A nanobody against a DUF3617 domain-containing protein

A methionine, flexible and hydrophobic, sits in a loop at the binding site of this DUF3617 domain-containing protein from Ponticaulis. Around it lie other nonpolar side chains and a short acidic stretch. All structures and outcomes here are computed predictions, not laboratory measurements.

Target sequence: MRTGLLGALALVFSSTAAAQSISLTEGEWTHTRATAVHGDPEIETRTVCVTSDMSETDYTALAARFSEPLFCEPEGVTETETGASFTMNCGLGSMYRSGEGVINIQSAEAYTVEARARLNIPGSARIYSTITETATRTGDC

Starting nanobody: QVQLQESGGGLVQAGGSLRLSCAASGSDLRIPLMGWYRQAPGKQREFVAISFGKSTVYAGSVKGRFTISRDNAKNTVYLQMNSLEPEDTAVYYCNVWLGDGEYWGQGTQVTVSA

Numbering runs sequentially along each chain, not by an antibody scheme. That methionine is the target's Met95, and the binder meets it with Pro32 and Leu33 of CDR1, Phe52 of CDR2 and Trp97 of CDR3. Each mutant is built on and compared with the incumbent, the best design so far.

What does S55F do in CDR2?

Result: The modelled interface deteriorates sharply. The binder's Ser55 hydrogen-bonds to the backbone of the target's Val37 and His38. Phenylalanine lacks the hydroxyl and is much bulkier, which probably disrupts this close approach. The mutant cannot be placed reliably, and the starting design stays.

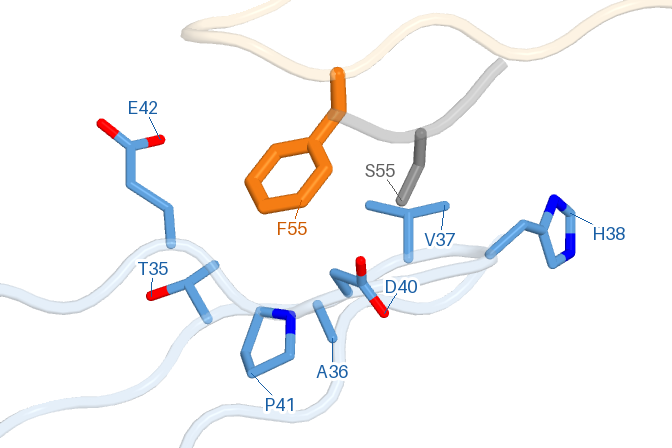
S55F near the target's Val37 and His38, with the old side chain gray, the new one orange and target residues blue. Here and below, any dashes link polar atoms that lie close in one sampled model; the text follows the consensus of the predictions, so the two can differ.

How does F52M+S55T+T56G, all in CDR2, compare?

Result: It is predicted to impair binding severely and is dropped. In the incumbent, Phe52 lies against the target's Thr35, Val37, Met95, Leu119 and Ser129, while Ser55 and the Thr56 backbone make hydrogen bonds to the His38 loop. No dependable binding arrangement emerges, and the blame cannot be divided among the mutations.

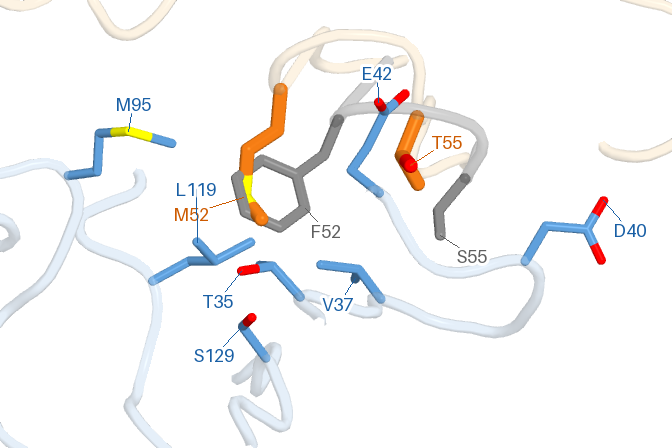
F52M and S55T, with the target's Thr35, Val37, Met95 and Leu119.

What follows from G99I in CDR3?

Result: Affinity is expected to be enhanced, and the mutant becomes the incumbent. Gly99 only grazes the target's Phe71 and Gly93, whereas isoleucine rests against Phe71, plausibly covering some of its nonpolar ring. The binder's framework Phe47 also gains contact with the target's Ala125.

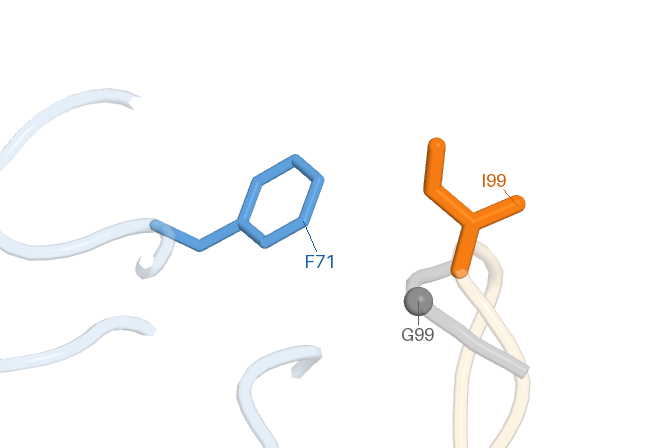
G99I beside the target's Phe71.

What happens with F52L in CDR2?

Result: This mutation is predicted to impair binding and is not kept. Of the ring's target partners, leucine retains only Val37, and the binder's Lys54 stops packing against the target's Glu42. Hydrophobicity alone seems insufficient: spanning this patch probably takes a broad, flat side chain.

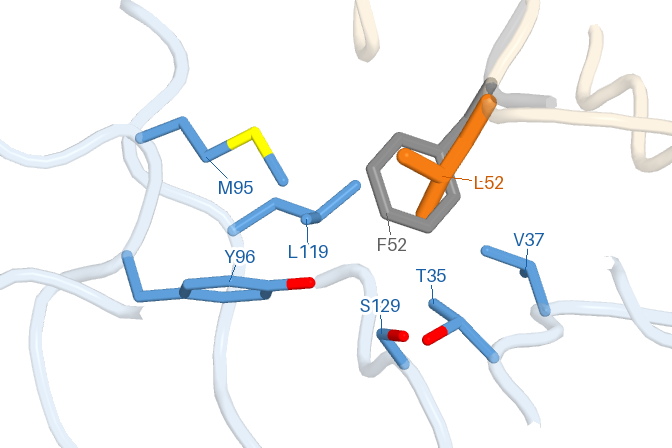
F52L among the target's Thr35, Val37, Met95, Leu119 and Ser129.

How does K54G in CDR2 fare?

Result: The modelled interface deteriorates, so Lys54 stays. The lysine lies along the target's Glu42 and makes a backbone hydrogen bond to it. Glycine loses both and merely brushes Asp40. A long, positive side chain likely suits this acidic stretch, and glycine may also loosen the loop.

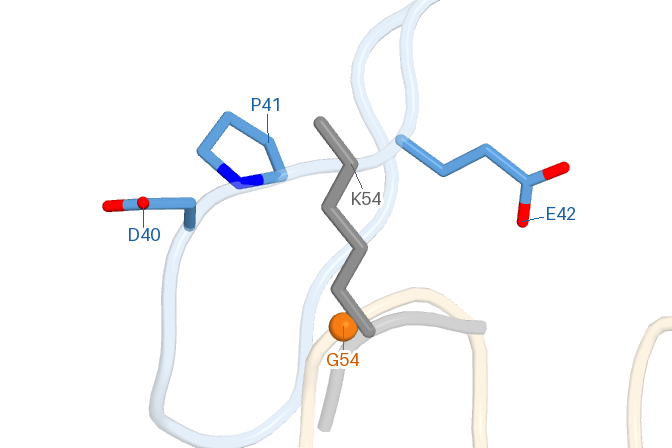
K54G near the target's Asp40, Pro41 and Glu42.

What is the effect of G53P in CDR2?

Result: A large reduction in affinity is expected, and the incumbent stands. Gly53 hardly contacts the target's Glu42, so there is little direct interaction to lose, yet the mutant finds no reliable placement. Proline restricts the backbone and removes its amide hydrogen, so it may distort the turn carrying Phe52 and Ser55.

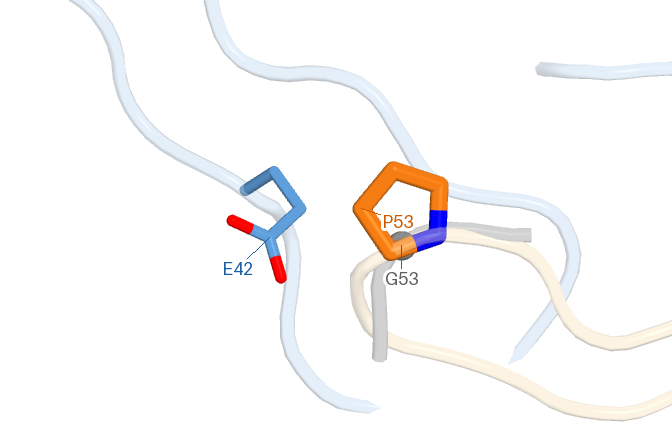
G53P laid onto the incumbent's pose, beside the target's Glu42.

What comes of K54R+T56L+D100R, spanning CDR2 and CDR3?

Result: The combination is predicted to improve binding and takes over as incumbent. Arg54 still lies against the target's Glu42, without the earlier backbone hydrogen bond, and adds packing and a salt bridge with Asp40. Leu56 makes a backbone hydrogen bond to the target's His38, which the incumbent's Thr56 only skims. Asp100 has no lasting partner, but Arg100 reaches the target's Phe71 and Gly93.

The binder's Ile99 and Gly101 also form backbone-to-backbone hydrogen bonds with the target's Met95 and Gly93, respectively. Added positive charge may suit this acidic target, but no single mutation can claim the gain.

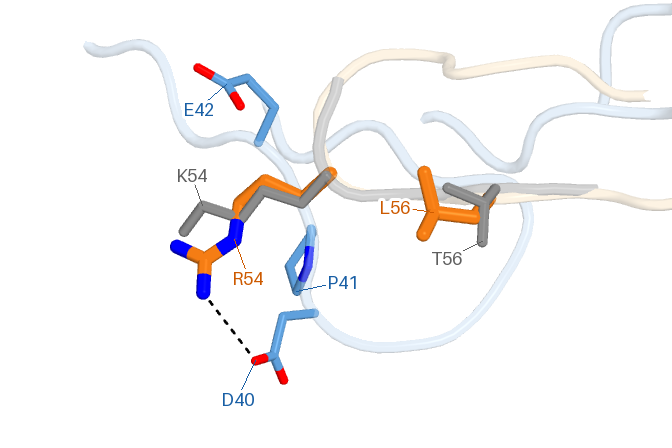
K54R and T56L, with the target's Asp40, Pro41 and Glu42.

How does G53Y+I99G, in CDR2 and CDR3, perform?

Result: The modelled interface improves greatly, and both mutations are carried forward. Tyr53 covers the target's Thr35, Glu42 and Met95, where glycine offers almost nothing, and the binder's Phe52 gains the target's Tyr96. Restoring Gly99 gives up the Phe71 packing and the backbone bond to Met95. The tyrosine is therefore the likelier source of the gain, although it is not tested alone.

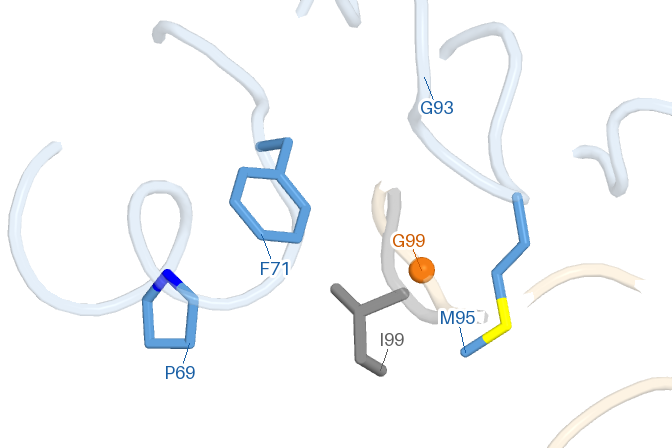
I99G near the target's Phe71, Gly93 and Met95.

What about R30G+Y53S, in CDR1 and CDR2?

Result: Expected affinity falls steeply, and the pair is discarded. Ser53 keeps the target's Glu42 but cannot reach Thr35 or Met95, while the binder's Arg54 picks up contact with Glu42. Arg30 only grazes Glu42 in this comparison, and Gly30 has no lasting contact. Losing the ring is the more evident cause, though the lost charge could contribute.

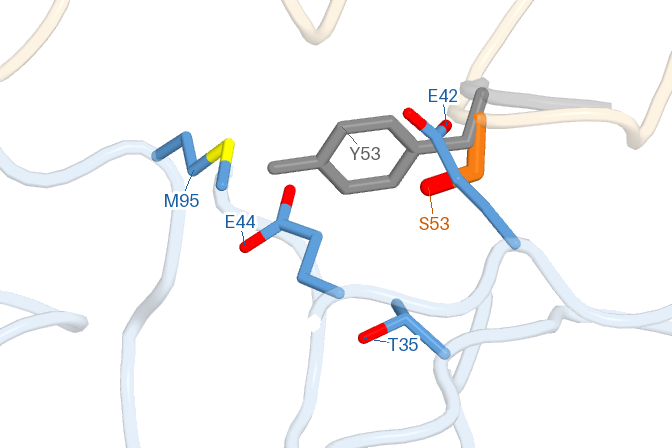
Y53S with the target's Thr35, Glu42, Glu44 and Met95.

What does L29G do in CDR1?

Result: Predicted binding is essentially unchanged, and the incumbent remains. Neither leucine nor glycine engages the target steadily, consistent with a position outside the interface.

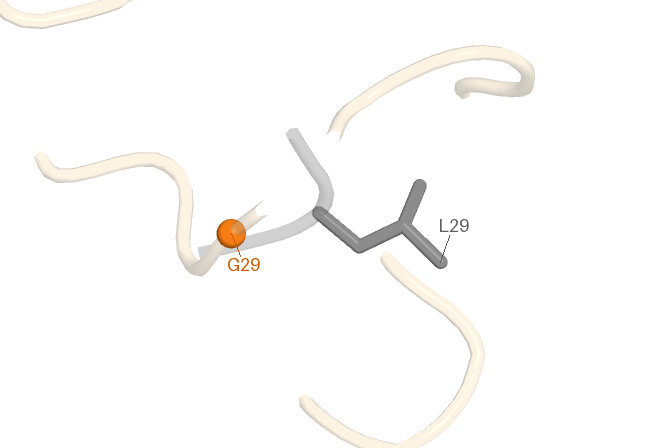
L29G, with no target residue close enough to be drawn.

What follows from L29E+G101S, in CDR1 and CDR3?

Result: The pair is expected to enhance affinity and gives a new incumbent. Neither new side chain holds a target contact, and position 101 loses its backbone bond to the target's Gly93. Elsewhere, the binder's Arg100 hydrogen-bonds to the backbone of the target's Leu92 and settles against Gly93, Val57 meets the target's Ile127, and Trp97 leaves the target's Asn120. A small rearrangement may be responsible, but the contacts do not show which mutation helps.

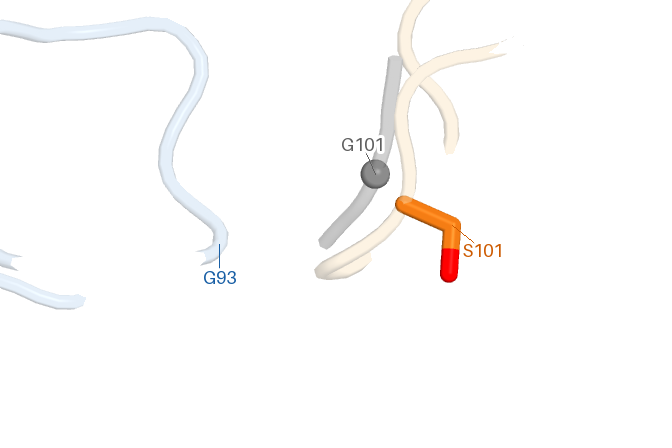
G101S beside the target's Gly93.

How does Y53G+W97F+R100S, across CDR2 and CDR3, compare?

Result: The modelled interface deteriorates badly, so none of these is kept. Gly53 gives up the target's Thr35 and Met95. Ser100 retains the target's Phe71 but loses Gly93 and the Leu92 hydrogen bond, although Ser101 gains a backbone bond to Gly93. Phe97 preserves the tryptophan's contacts with the target's Gly93, Ser94 and Met95 and adds Asn120, so positions 53 and 100 are the stronger suspects.

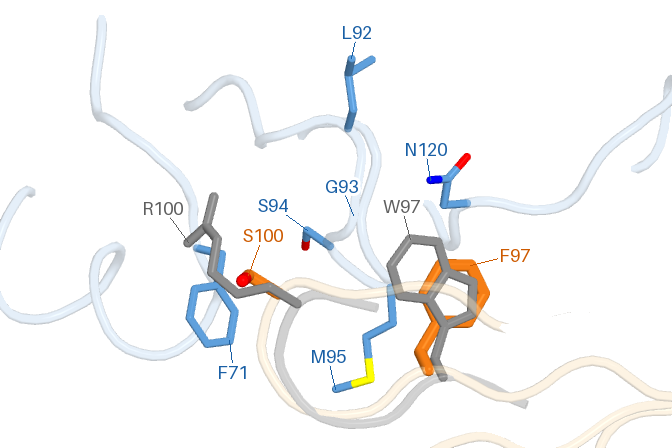
W97F and R100S, with the target's Phe71, Leu92, Gly93, Met95 and Asn120.

What happens with Y53K+V57M+G99K, also across CDR2 and CDR3?

Result: Binding is predicted to be strongly impaired, and the incumbent holds. Lys53 keeps the target's Thr35 and Glu42 and forms a salt bridge with Glu44, but loses Met95. Met57 keeps the target's Val37 but not Ile127, and Lys99 touches as little as glycine. The binder's Leu33, Ile50 and Phe52 also part from the target's Met95, Ile121 and Ser129, respectively. A new charge pair apparently cannot repay so much lost packing.

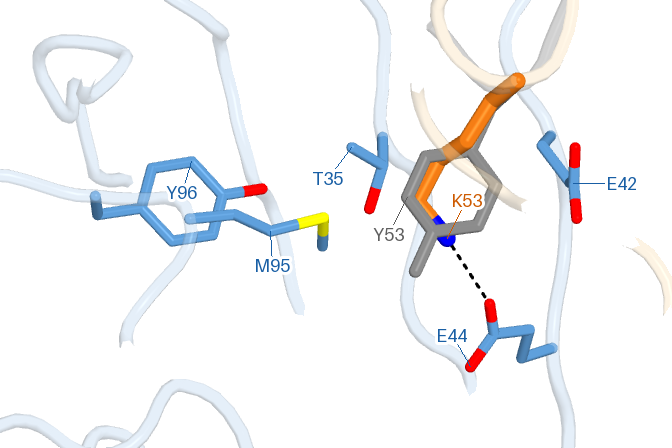
Y53K near the target's Thr35, Glu42, Glu44 and Met95.

How does L33Y+R100F, in CDR1 and CDR3, fare?

Result: The mutant is expected to reduce affinity greatly and is set aside. Tyr33 meets the target's Met95 as leucine does. Phe100 keeps the target's Phe71 but loses Gly93 and has no side-chain donor for the Leu92 backbone. The binder's Ile50 leaves the target's Ile121, while Trp97 regains Asn120. Crowding at 33 or the lost arginine could each explain the decline.

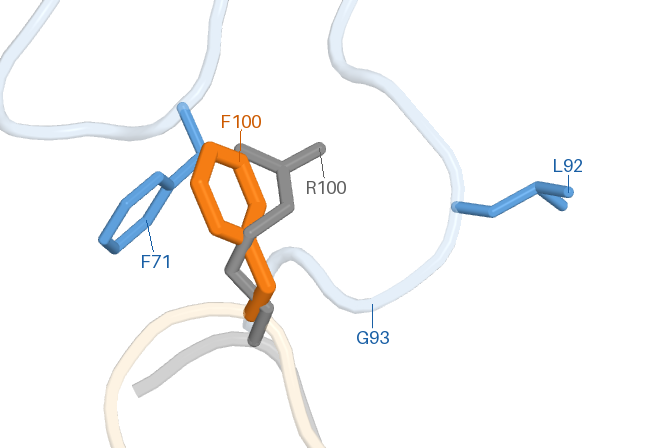
R100F with the target's Phe71, Leu92 and Gly93.

What is the effect of R54K+W97F, in CDR2 and CDR3?

Result: The modelled interface comes out about level, and the incumbent is retained. Lys54 lies against the target's Asp40 without the salt bridge, and Phe97 again keeps the tryptophan's partners and adds Asn120. The binder's Arg100 loses the target's Leu92 and Gly93, while Ser101 bonds to the Gly93 backbone. Both conservative mutations appear tolerable together, and Arg100's hydrogen bond seems dispensable here.

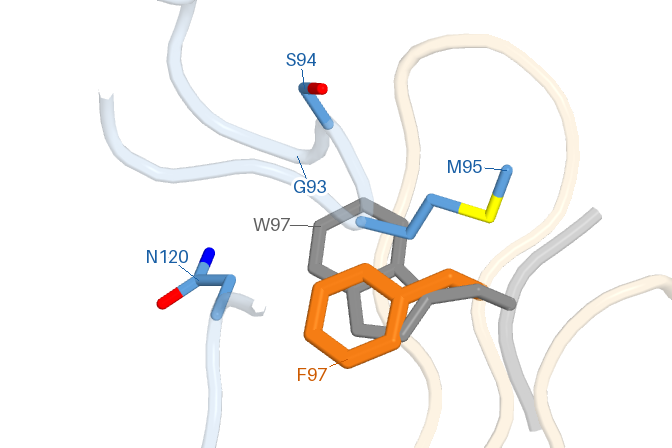
W97F beside the target's Gly93, Ser94, Met95 and Asn120.

The best design overall carries L29E+G53Y+K54R+T56L+D100R+G101S. Its interface is modelled with confidence, and it is predicted to bind far better than the start.

Final sequence: QVQLQESGGGLVQAGGSLRLSCAASGSDERIPLMGWYRQAPGKQREFVAISFYRSLVYAGSVKGRFTISRDNAKNTVYLQMNSLEPEDTAVYYCNVWLGRSEYWGQGTQVTVSA

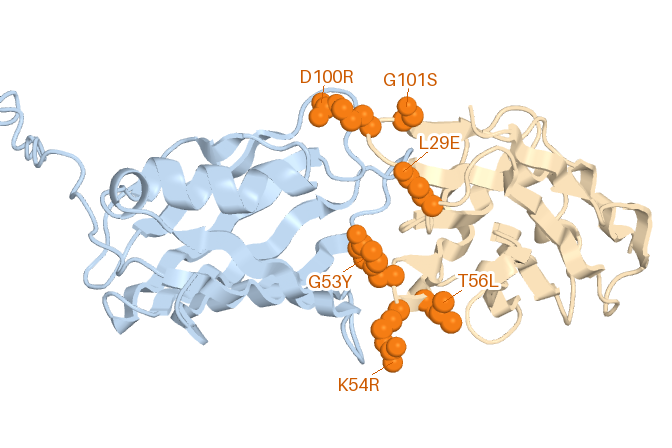
The final complex, with the target pale blue, the binder pale orange and side chains that differ from the start as orange spheres.

The predictions favor a binder that surrounds the target's Met95 with nonpolar surface: Phe52 spanning toward Val37 and Leu119, Tyr53 bridging to Thr35 and Glu42, and an aromatic residue at 97, supported by Pro32 and Leu33. They also favor a small hydrogen-bonding serine at 55 against the target's Val37 and His38 backbone, a long positive side chain at 54 by Asp40 and, less certainly, arginine at 100 by Phe71. The binder's Tyr37, Phe47, Ile50, Val57 and Trp104 cover the target's hydrophobic stretch from Ile121 to Ile127, though only Val57 is varied, and never alone. The predictions argue against bulk at 55, proline at 53, glycine at 54, and giving up the ring at either 52 or 53.